# Editing a nanobody against bacteriohemerythrin

The target was bacteriohemerythrin from Bryobacterales.

Target sequence: MAFLDWQESFSVKVPELDQQHRRLVDMINRLHDALKAGGDPHVAASILDDLVVYTRHHFSTEERFMEECGYPELEDHRRRHRAMEARVGAFRQEAGEGTIRFQLRLMNFLKEWLQKHILETDMRYSSHVAARHRQ

Starting nanobody, numbered sequentially rather than by an antibody scheme: QVQLQESGGGLVQAGGSLRLSCAASGSISKRYAMGWYRQAPGKQRELVAVIGGLAIDYADSVKGRFTISRDNAKNTVYLQMDSLRPEDTAVYYCNAINPYDYKSTYWGQGTQVTVSS

Here is the predicted structure of the unmutated complex.
């Protein structure tokens, strides 16, 4: 059983965004496995850095999609993305860089944040697209 | 401060190849991810490829045709573009991203790639 299992309930019914969400899940699981193995800590640090960068790319794609489909809550969604990015930066400063403790704490935060964000926030734009088709 | 300079754009026939380069000047950490975005007329900027410390990621539309690589000794990232199509026509932008400081993102001025049918 993976640290974070993909579930059908995570699908936002937009293939490109689902693929990116799956990629994020995969990167979180790879980070977990690297930390659990207890090997070279620079490997886990590199995976974590890459995961954080990919999250920003994902947010950019998601915001583009929402703008293109006329999603009325786009600006609220953007604010949530910026707040998460700011939290990640502040979290690094608070926790001390380069330690396994920091890596574990940030990994757990990203897992919990991603699940909540997909299920509660991203689903709103999925519902918006579905509602437009009911006419 | 970091400055990024793209080069290698131009006009090419469909099916052809181009290689873009992006040289970084100034201090840039190995921990910065580097990548390529593109913006076609009337469209929003989209990710093409990114290379981090360990991971390489591509947009689905370019997988198998484009290859990103990095020479840390020269502070340069490359984008090899093969099997070019008219829909690849865009301004291509290099960027460098600090994972933990979203305000420390740097962009180049862009280089035009035009693919004729």
């Amino acid at each position: 059983m993976a640290f974070l299992d993909w579930q059908e309930s995570f699908s936002v019914k937009v293939p490109e965004l689902d693929q990116q969400h799956r990629r994020l899940v995969d990167m979180i699981n790879r980070l977990h496995d690297a930390l659990k193995a207890g090997g070279d800590p620079h490997v886990a640090a590199s995976i974590l850095d890459d995961l954080v960068v990919y999250t920003r790319h994902h947010f950019s794609t998601e915001e583009r999609f929402m703008e293109e489909c006329g999603y009325p809550e786009l600006e609220d969604h953007r604010r949530r993305h910026r707040a998460m990015e700011a939290r990640v930066g502040a979290f690094r400063q608070e926790a001390g860089e380069g330690t396994i403790r920091f890596q574990l704490r940030l990994m757990n935060f990203l897992k919990e944040w991603l699940q909540k964000h997909i299920l509660e926030t991203d689903m709103r734009y999925s519902s918006h697209v579905a509602a437009r088709h009911r006419q | 401060q970091v400055q990024l300079q793209e080069s290698g754009g131009g006009l090419v026939q469909a099916g052809g190849s181009l290689r873009l380069s992006c040289a970084a000047s100034g201090s840039i950490s190995k921990r910065y991810a580097m990548g390529w975005y593109r913006q076609a007329p009337g469209k929003q900027r989209e990710l093409v490829a990114v290379i981090g410390g360990l991971a390489i990621d591509y947009a689905d539309s370019v997988k198998g045709r484009f290859t990103i690589s990095r020479d840390n000794a020269k502070n340069t990232v490359y984008l090899q573009m093969d099997s070019l199509r008219p829909e690849d026509t865009a301004v291509y932008y290099c960027n460098a991203i600090n994972p933990y400081d979203y305000k420390s993102t740097y962009w180049g001025q862009g280089t035009q790639v035009t693919v004729s049918s």

All structures and effects on binding were computed with a model rather than measured.

## CDR2 and CDR3 along the target helix

The first variant combined L54→F in the binder's CDR2 with Y100→D in its CDR3. L54 had rested against target S46 and made a backbone hydrogen bond to D50. Y100 had hydrogen-bonded to target D49 and contacted V52, V88 and R92.

Predicted affinity decreased sharply, so the starting design remained the running best. No reliable bound arrangement emerged. An aspartate near target D49 may have been repelled, or the phenylalanine may have fitted poorly, but the two effects could not be separated.

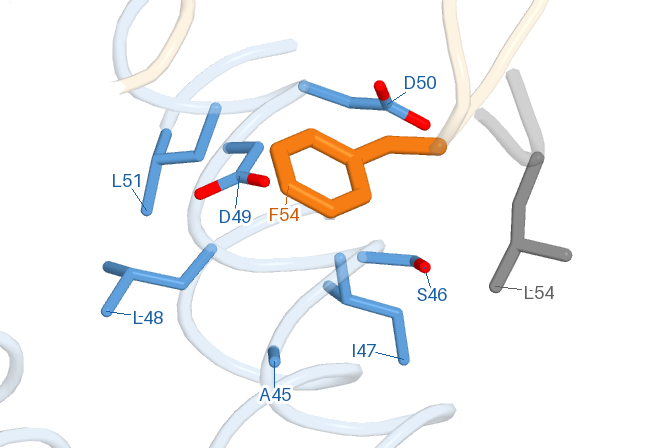
L54→F near target S46, D49 and D50, with the variant laid onto the earlier pose, the old side chain in gray, the new one in orange and target residues in blue. Each close-up shows one of several predicted models, with close polar atoms joined by dashes; the text goes by what most predictions agree on, which may be fewer bonds.

The edit T105→L replaced a CDR3 threonine that only grazed target R56. It was predicted to impair binding, and the binder's placement became uncertain. So faint an original contact did little to explain the loss.

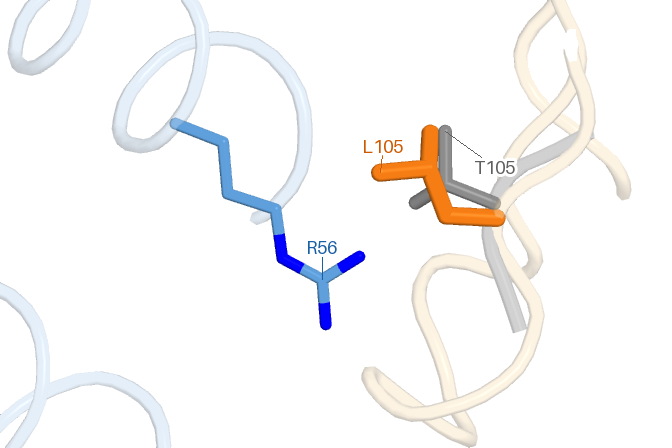
T105→L beside target R56, with the variant laid onto the earlier pose.

D101→S altered another CDR3 residue at the fringe of target R56. This variant was expected to be a weaker binder than the starting design, and it yielded no dependable complex. The aspartate may have offered a favorable charge near the arginine or helped shape the loop.

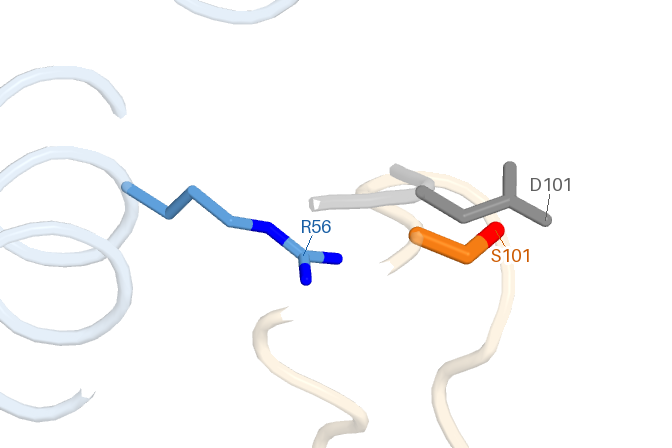
D101→S beside target R56.

Two CDR2 edits came next, G53→R and D57→V. Binder G53 had offered only a backbone hydrogen bond to target D50, while binder D57 had formed a salt bridge with target R23 and leaned against Y54. Predicted affinity increased, and the variant became the running best, carrying both edits forward.

R53 kept the backbone bond and added a hydrogen bond to target S46 and a salt bridge to D49. V57 gave up the old salt bridge but stayed against target Y54. Elsewhere, binder R31 gained contact with target E97, and binder Y100 with target F102. A long, positive side chain plausibly suited this acidic stretch of helix, and valine the aromatic ring, although this variant alone could not divide the credit.

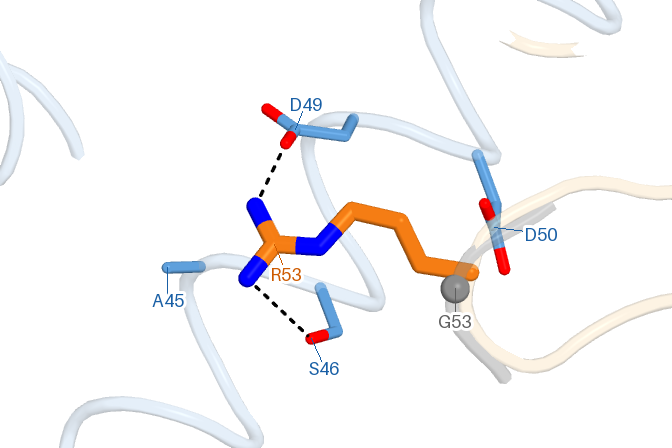
G53→R with target A45, S46, D49 and D50.

## CDR3 near target D49 and R92

P99→V changed a proline that nestled against target D49, V52 and V53 and made a backbone hydrogen bond to R56. The edit was predicted to impair binding severely, and the model could not settle on a complex. Valine is similarly small and nonpolar, but it lacks the ring that restricts proline's backbone, so the loop may have lost a useful shape.

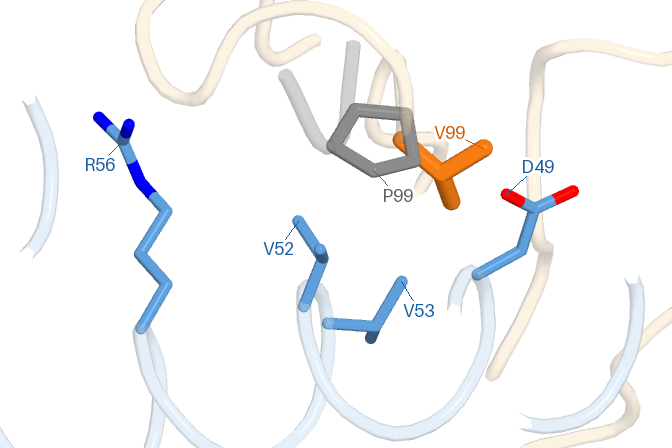
P99→V with target D49, V52, V53 and R56.

At the neighboring position, Y100→R replaced the tyrosine that hydrogen-bonded to target D49 and touched target V52, V88, R92 and F102. The result was expected to be a stronger binder and took over as the running best.

R100 formed salt bridges with target D49 and E97, which probably outweighed the lost hydrophobic contacts and the like charge of nearby target R92. Binder R31 lost its own salt bridges to those same acids, suggesting that the arginines competed for partners. Farther along the interface, binder Y37 and V50 gained contact with target H57.

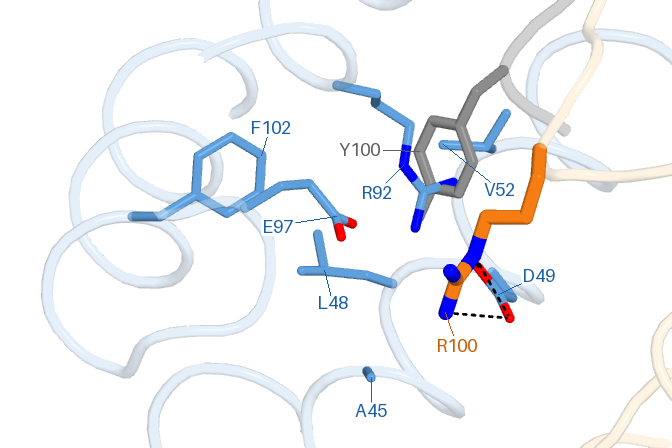
Y100→R with target D49, V52, R92, E97 and F102.

P99→M was then made in this background, where the proline lay against target D49 and V53 and had a backbone hydrogen bond to R92. Predicted affinity fell steeply, with no trustworthy placement of the binder. That neither branched valine nor flexible methionine could stand in suggested that proline's geometry mattered more than its hydrophobicity.

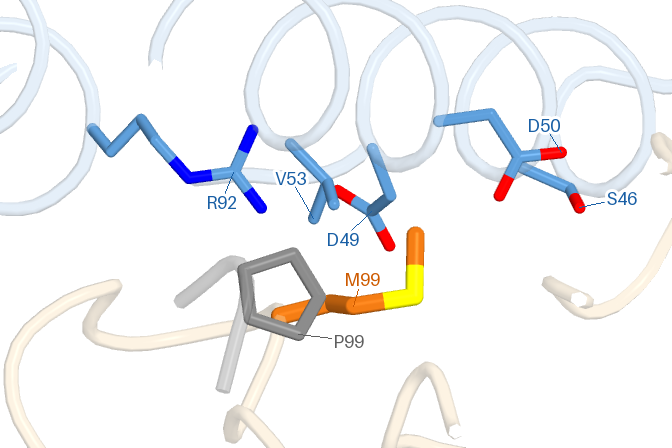
P99→M with target D49, D50, V53 and R92.

## CDR2 opposite target D50

G52→I put a branched side chain on a binder glycine that had only brushed target D50. Binding was predicted to be impaired relative to the running best.

I52 did contact target D50 and V53, and binder Y102 gained contact with target R56. However, binder Y37 and V50 both came away from target H57. The added bulk may have shifted the binder, creating local contacts at the expense of more useful ones elsewhere.

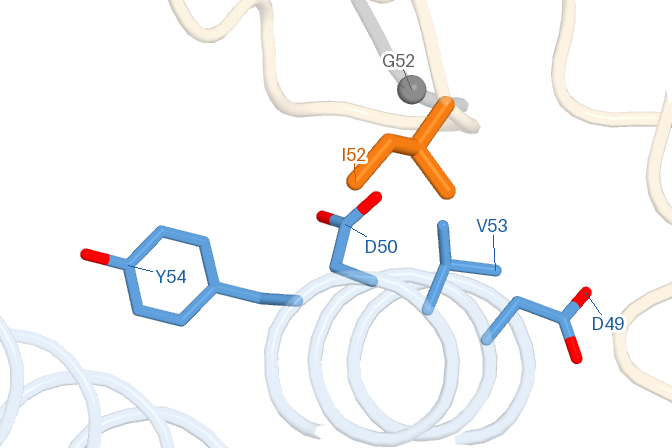
G52→I with target D49, D50, V53 and Y54.

G52→E placed an acid at the same position, at the edge of target D50. This variant was expected to be a much weaker binder. It adopted a different pose, in which E52 met target R82. Crowding and repulsion from target D49 and D50 probably disfavored the original arrangement, and the running best kept its glycine.

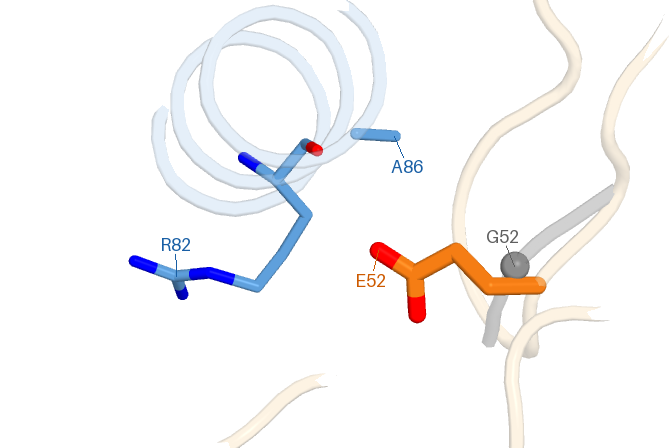
G52→E near target R82 and A86, with the old binder laid onto the new pose.

## The CDR loops across the helical face

The next variant paired I97→A with R100→Q. Binder I97 had sat against target V53 and R56, while R100 had bridged to target D49 and E97 close to the positive R92. Together the edits were predicted to improve binding, and both entered the running best.

A97 retained only marginal contact with its old partners, and Q100 hydrogen-bonded to target R92. Binder R31 recovered its salt bridge to target D49, though it now lay near R92 itself. Binder Y102 and T105 lost hydrogen bonds to target R56. Neutral glutamine may have eased the crowding of positive charges and made room for R31, but neither edit was tested alone.

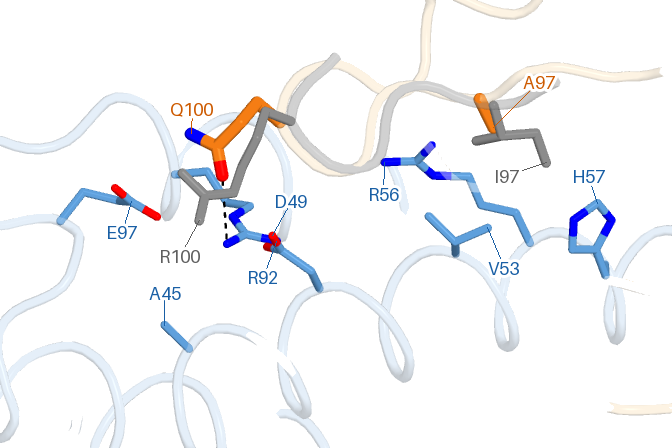
R100→Q and I97→A with target D49, V53, R56, R92 and E97.

R31→D in CDR1 was combined with N95→V in CDR3. R31 had formed salt bridges with target D49 and E97, whereas N95 had scarcely reached target H57. A large decrease in predicted affinity followed, and no credible complex was found. Reversing the charge beside those acids was a likely cause, although the valine may also have contributed.

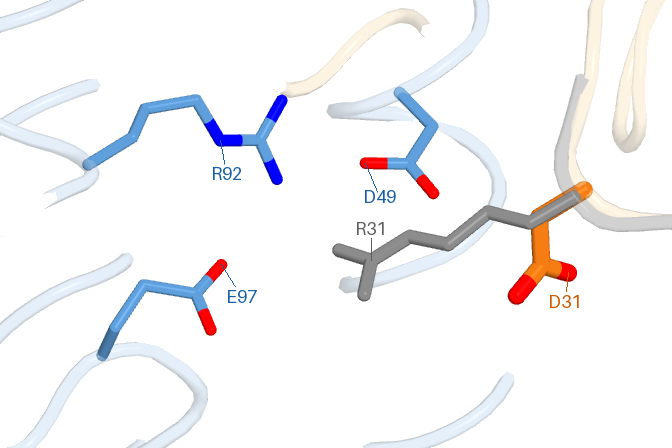
R31→D near target D49, R92 and E97, with the variant laid onto the earlier pose.

Another variant carried V50→H and Y102→V. Binder V50 had touched target H57, and binder Y102 had stretched across target R56, E85 and A86. The pair was predicted to impair binding.

H50 contacted target V53 instead of H57, and V102 reached only target R56. Binder E46 also lost contact with target R64, and P99 its backbone hydrogen bond to target R92. Valine was probably too short to span the helices as tyrosine had, and histidine may have fitted its site less well.

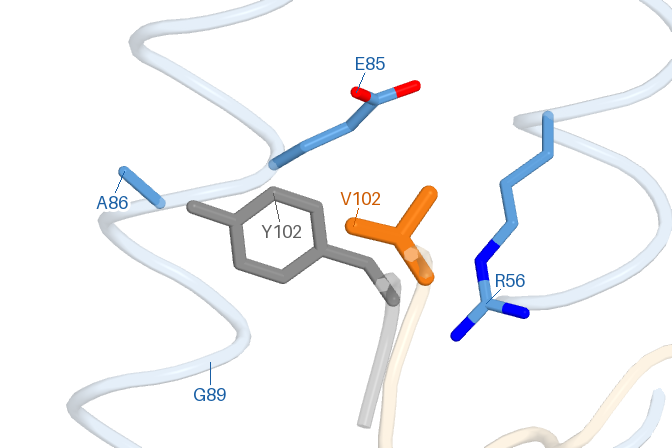
Y102→V with target R56, E85, A86 and G89.

V57→A trimmed the binder valine that by now lay against target R23 and Y54. Predicted affinity dropped markedly, and the binder could no longer be placed with confidence. Both the original aspartate and the valine had reached target Y54, so alanine may simply have been too small to support this end of CDR2.

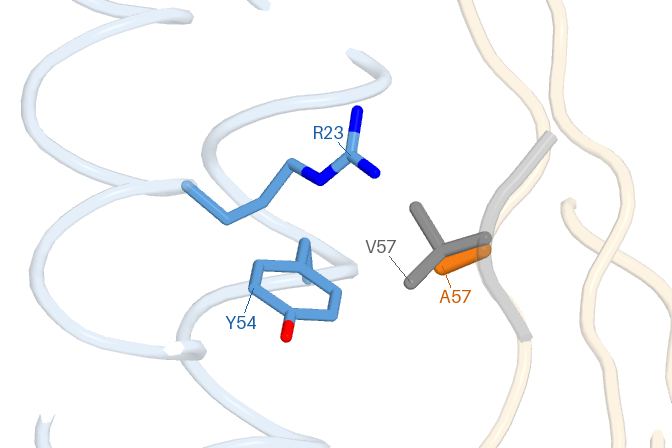
V57→A near target R23 and Y54, with the variant laid onto the earlier pose.

## Around the acidic patch and target R56

R31→K and R53→L were introduced together. Binder R31 had paired with target D49 and E97, and binder R53 had made a salt bridge to target D49 and a hydrogen bond to S46. The variant was expected to be a far weaker binder than the running best.

K31 kept the positive charge but found no stable partner. L53 preserved close contact with the helix and the backbone bond to target D50, without the side chain's polar interactions. Losing the charge pairing around target D49 probably mattered, and lysine seemed unable to reproduce the reach and hydrogen bonding of arginine.

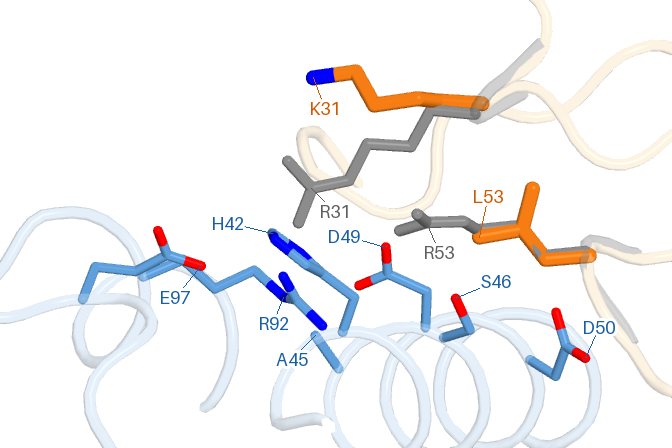
R53→L and R31→K with target S46, D49, D50, R92 and E97.

R31→M was then paired with Y102→F, altering the arginine at target D49 and E97 and the tyrosine at target R56, E85 and A86. These edits were predicted to impair binding greatly.

M31 only skimmed target D49. Binder F102 remained well engaged, touching target V52, R56, E85 and V88, but binder E46, V50 and P99 each lost an interaction. The missing salt bridges were the more apparent explanation, since methionine offers length without charge, though the edits were not separated.

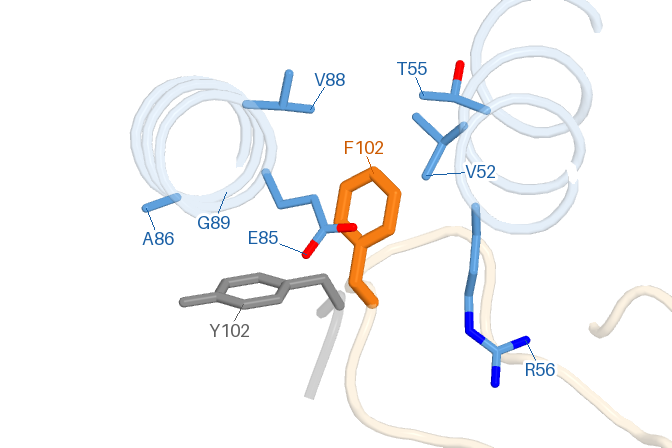
Binder Y102→F with target V52, R56, E85, A86 and V88.

R53→S, made alone, shortened the binder arginine that engaged target S46, D49 and D50. Predicted affinity decreased. Serine still hydrogen-bonded to target S46 and kept the backbone bond to D50, but it no longer reached D49. This single edit gave the clearest evidence that R53 was useful for its contact and salt bridge with that aspartate.

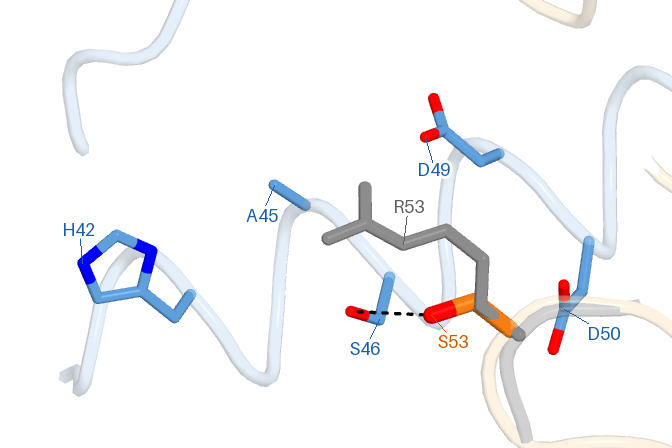
R53→S with target S46, D49 and D50.

A further variant joined R53→Q to Y102→F, replacing the arginine paired with target D49 and the tyrosine lying over target R56, E85 and A86. It was expected to bind more weakly than the running best.

Q53 made a hydrogen bond to target D49 in place of the salt bridge. Binder F102 contacted target V52, T55, R56, E85 and V88, while the binder's framework residues Y37 and E46 lost hold of target H57 and R64, respectively. The ring's broader contact apparently did not offset the missing charge and framework interactions.

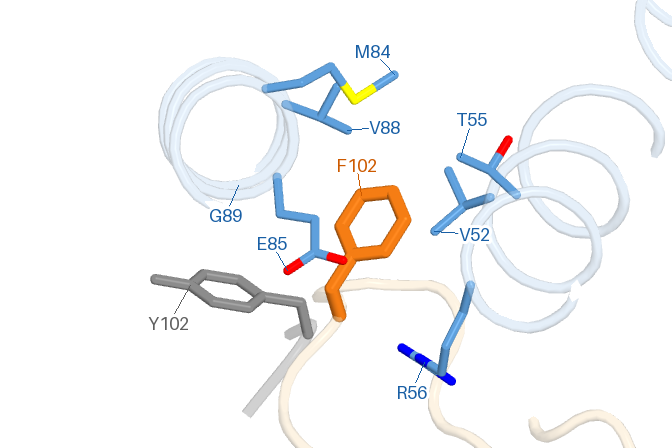
Binder Y102→F with target V52, T55, R56, E85 and V88.

R31→G was combined with L54→Y. R31 had bridged to target D49 and E97, and L54 had sat against target S46 with a backbone hydrogen bond to D50. Predicted affinity decreased drastically, leaving no reliable structure to inspect. Glycine could not supply the salt bridges, and tyrosine may have crowded the helix, so either edit could have been responsible.

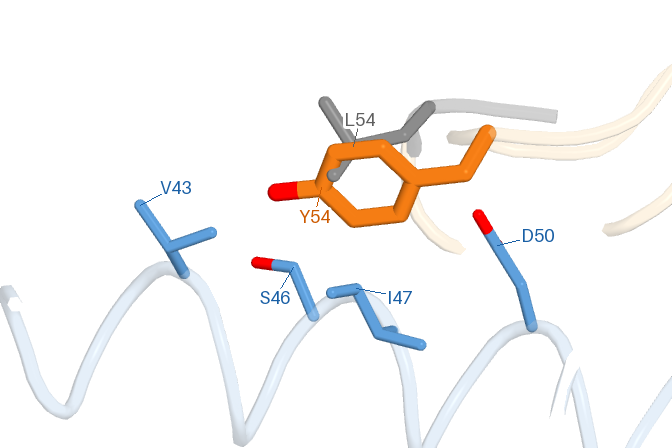
L54→Y with target V43, S46, I47 and D50.

## The whole interface

The best design overall carried G53→R, D57→V, I97→A and Y100→Q, the last reached by way of arginine. Its predicted affinity was far higher than that of the starting design, and its interface was modelled with confidence.

Final sequence: QVQLQESGGGLVQAGGSLRLSCAASGSISKRYAMGWYRQAPGKQRELVAVIGRLAIVYADSVKGRFTISRDNAKNTVYLQMDSLRPEDTAVYYCNAANPQDYKSTYWGQGTQVTVSS

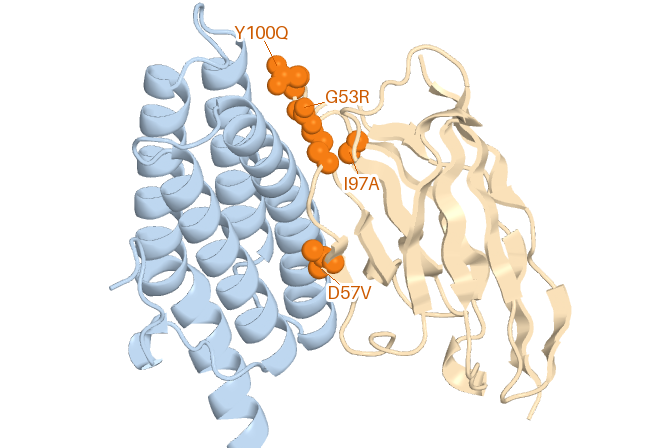
The whole final complex, with the target in pale blue, the binder in pale orange and the side chains that differ from the start as orange spheres.

The predictions favored arginines at binder positions 31 and 53, both paired with target D49 and the former also with E97. The evidence was more direct for position 53, since position 31 was never edited alone. Beside target R92, they favored a neutral, hydrogen-bonding glutamine at binder position 100, in combination with a small alanine at 97.

For shape and surface fit, the predictions favored a binder with glycine at 52, proline at 99 and valine at 57, the last lying against target R23 and Y54. The best design also kept Y37, L47 and V50 around target H57, CDR2 backbone hydrogen bonds to target D50, and Y102 across target R56, E85 and A86.

The predictions disfavored bulk or negative charge at binder position 52, replacing P99, shrinking V57 and removing the charge at 53, as well as D101→S and T105→L despite those residues' slight contacts. Aromatic residues at 54, aspartate at 100 and replacements at 31 or 102 also fared poorly, though only as parts of paired edits.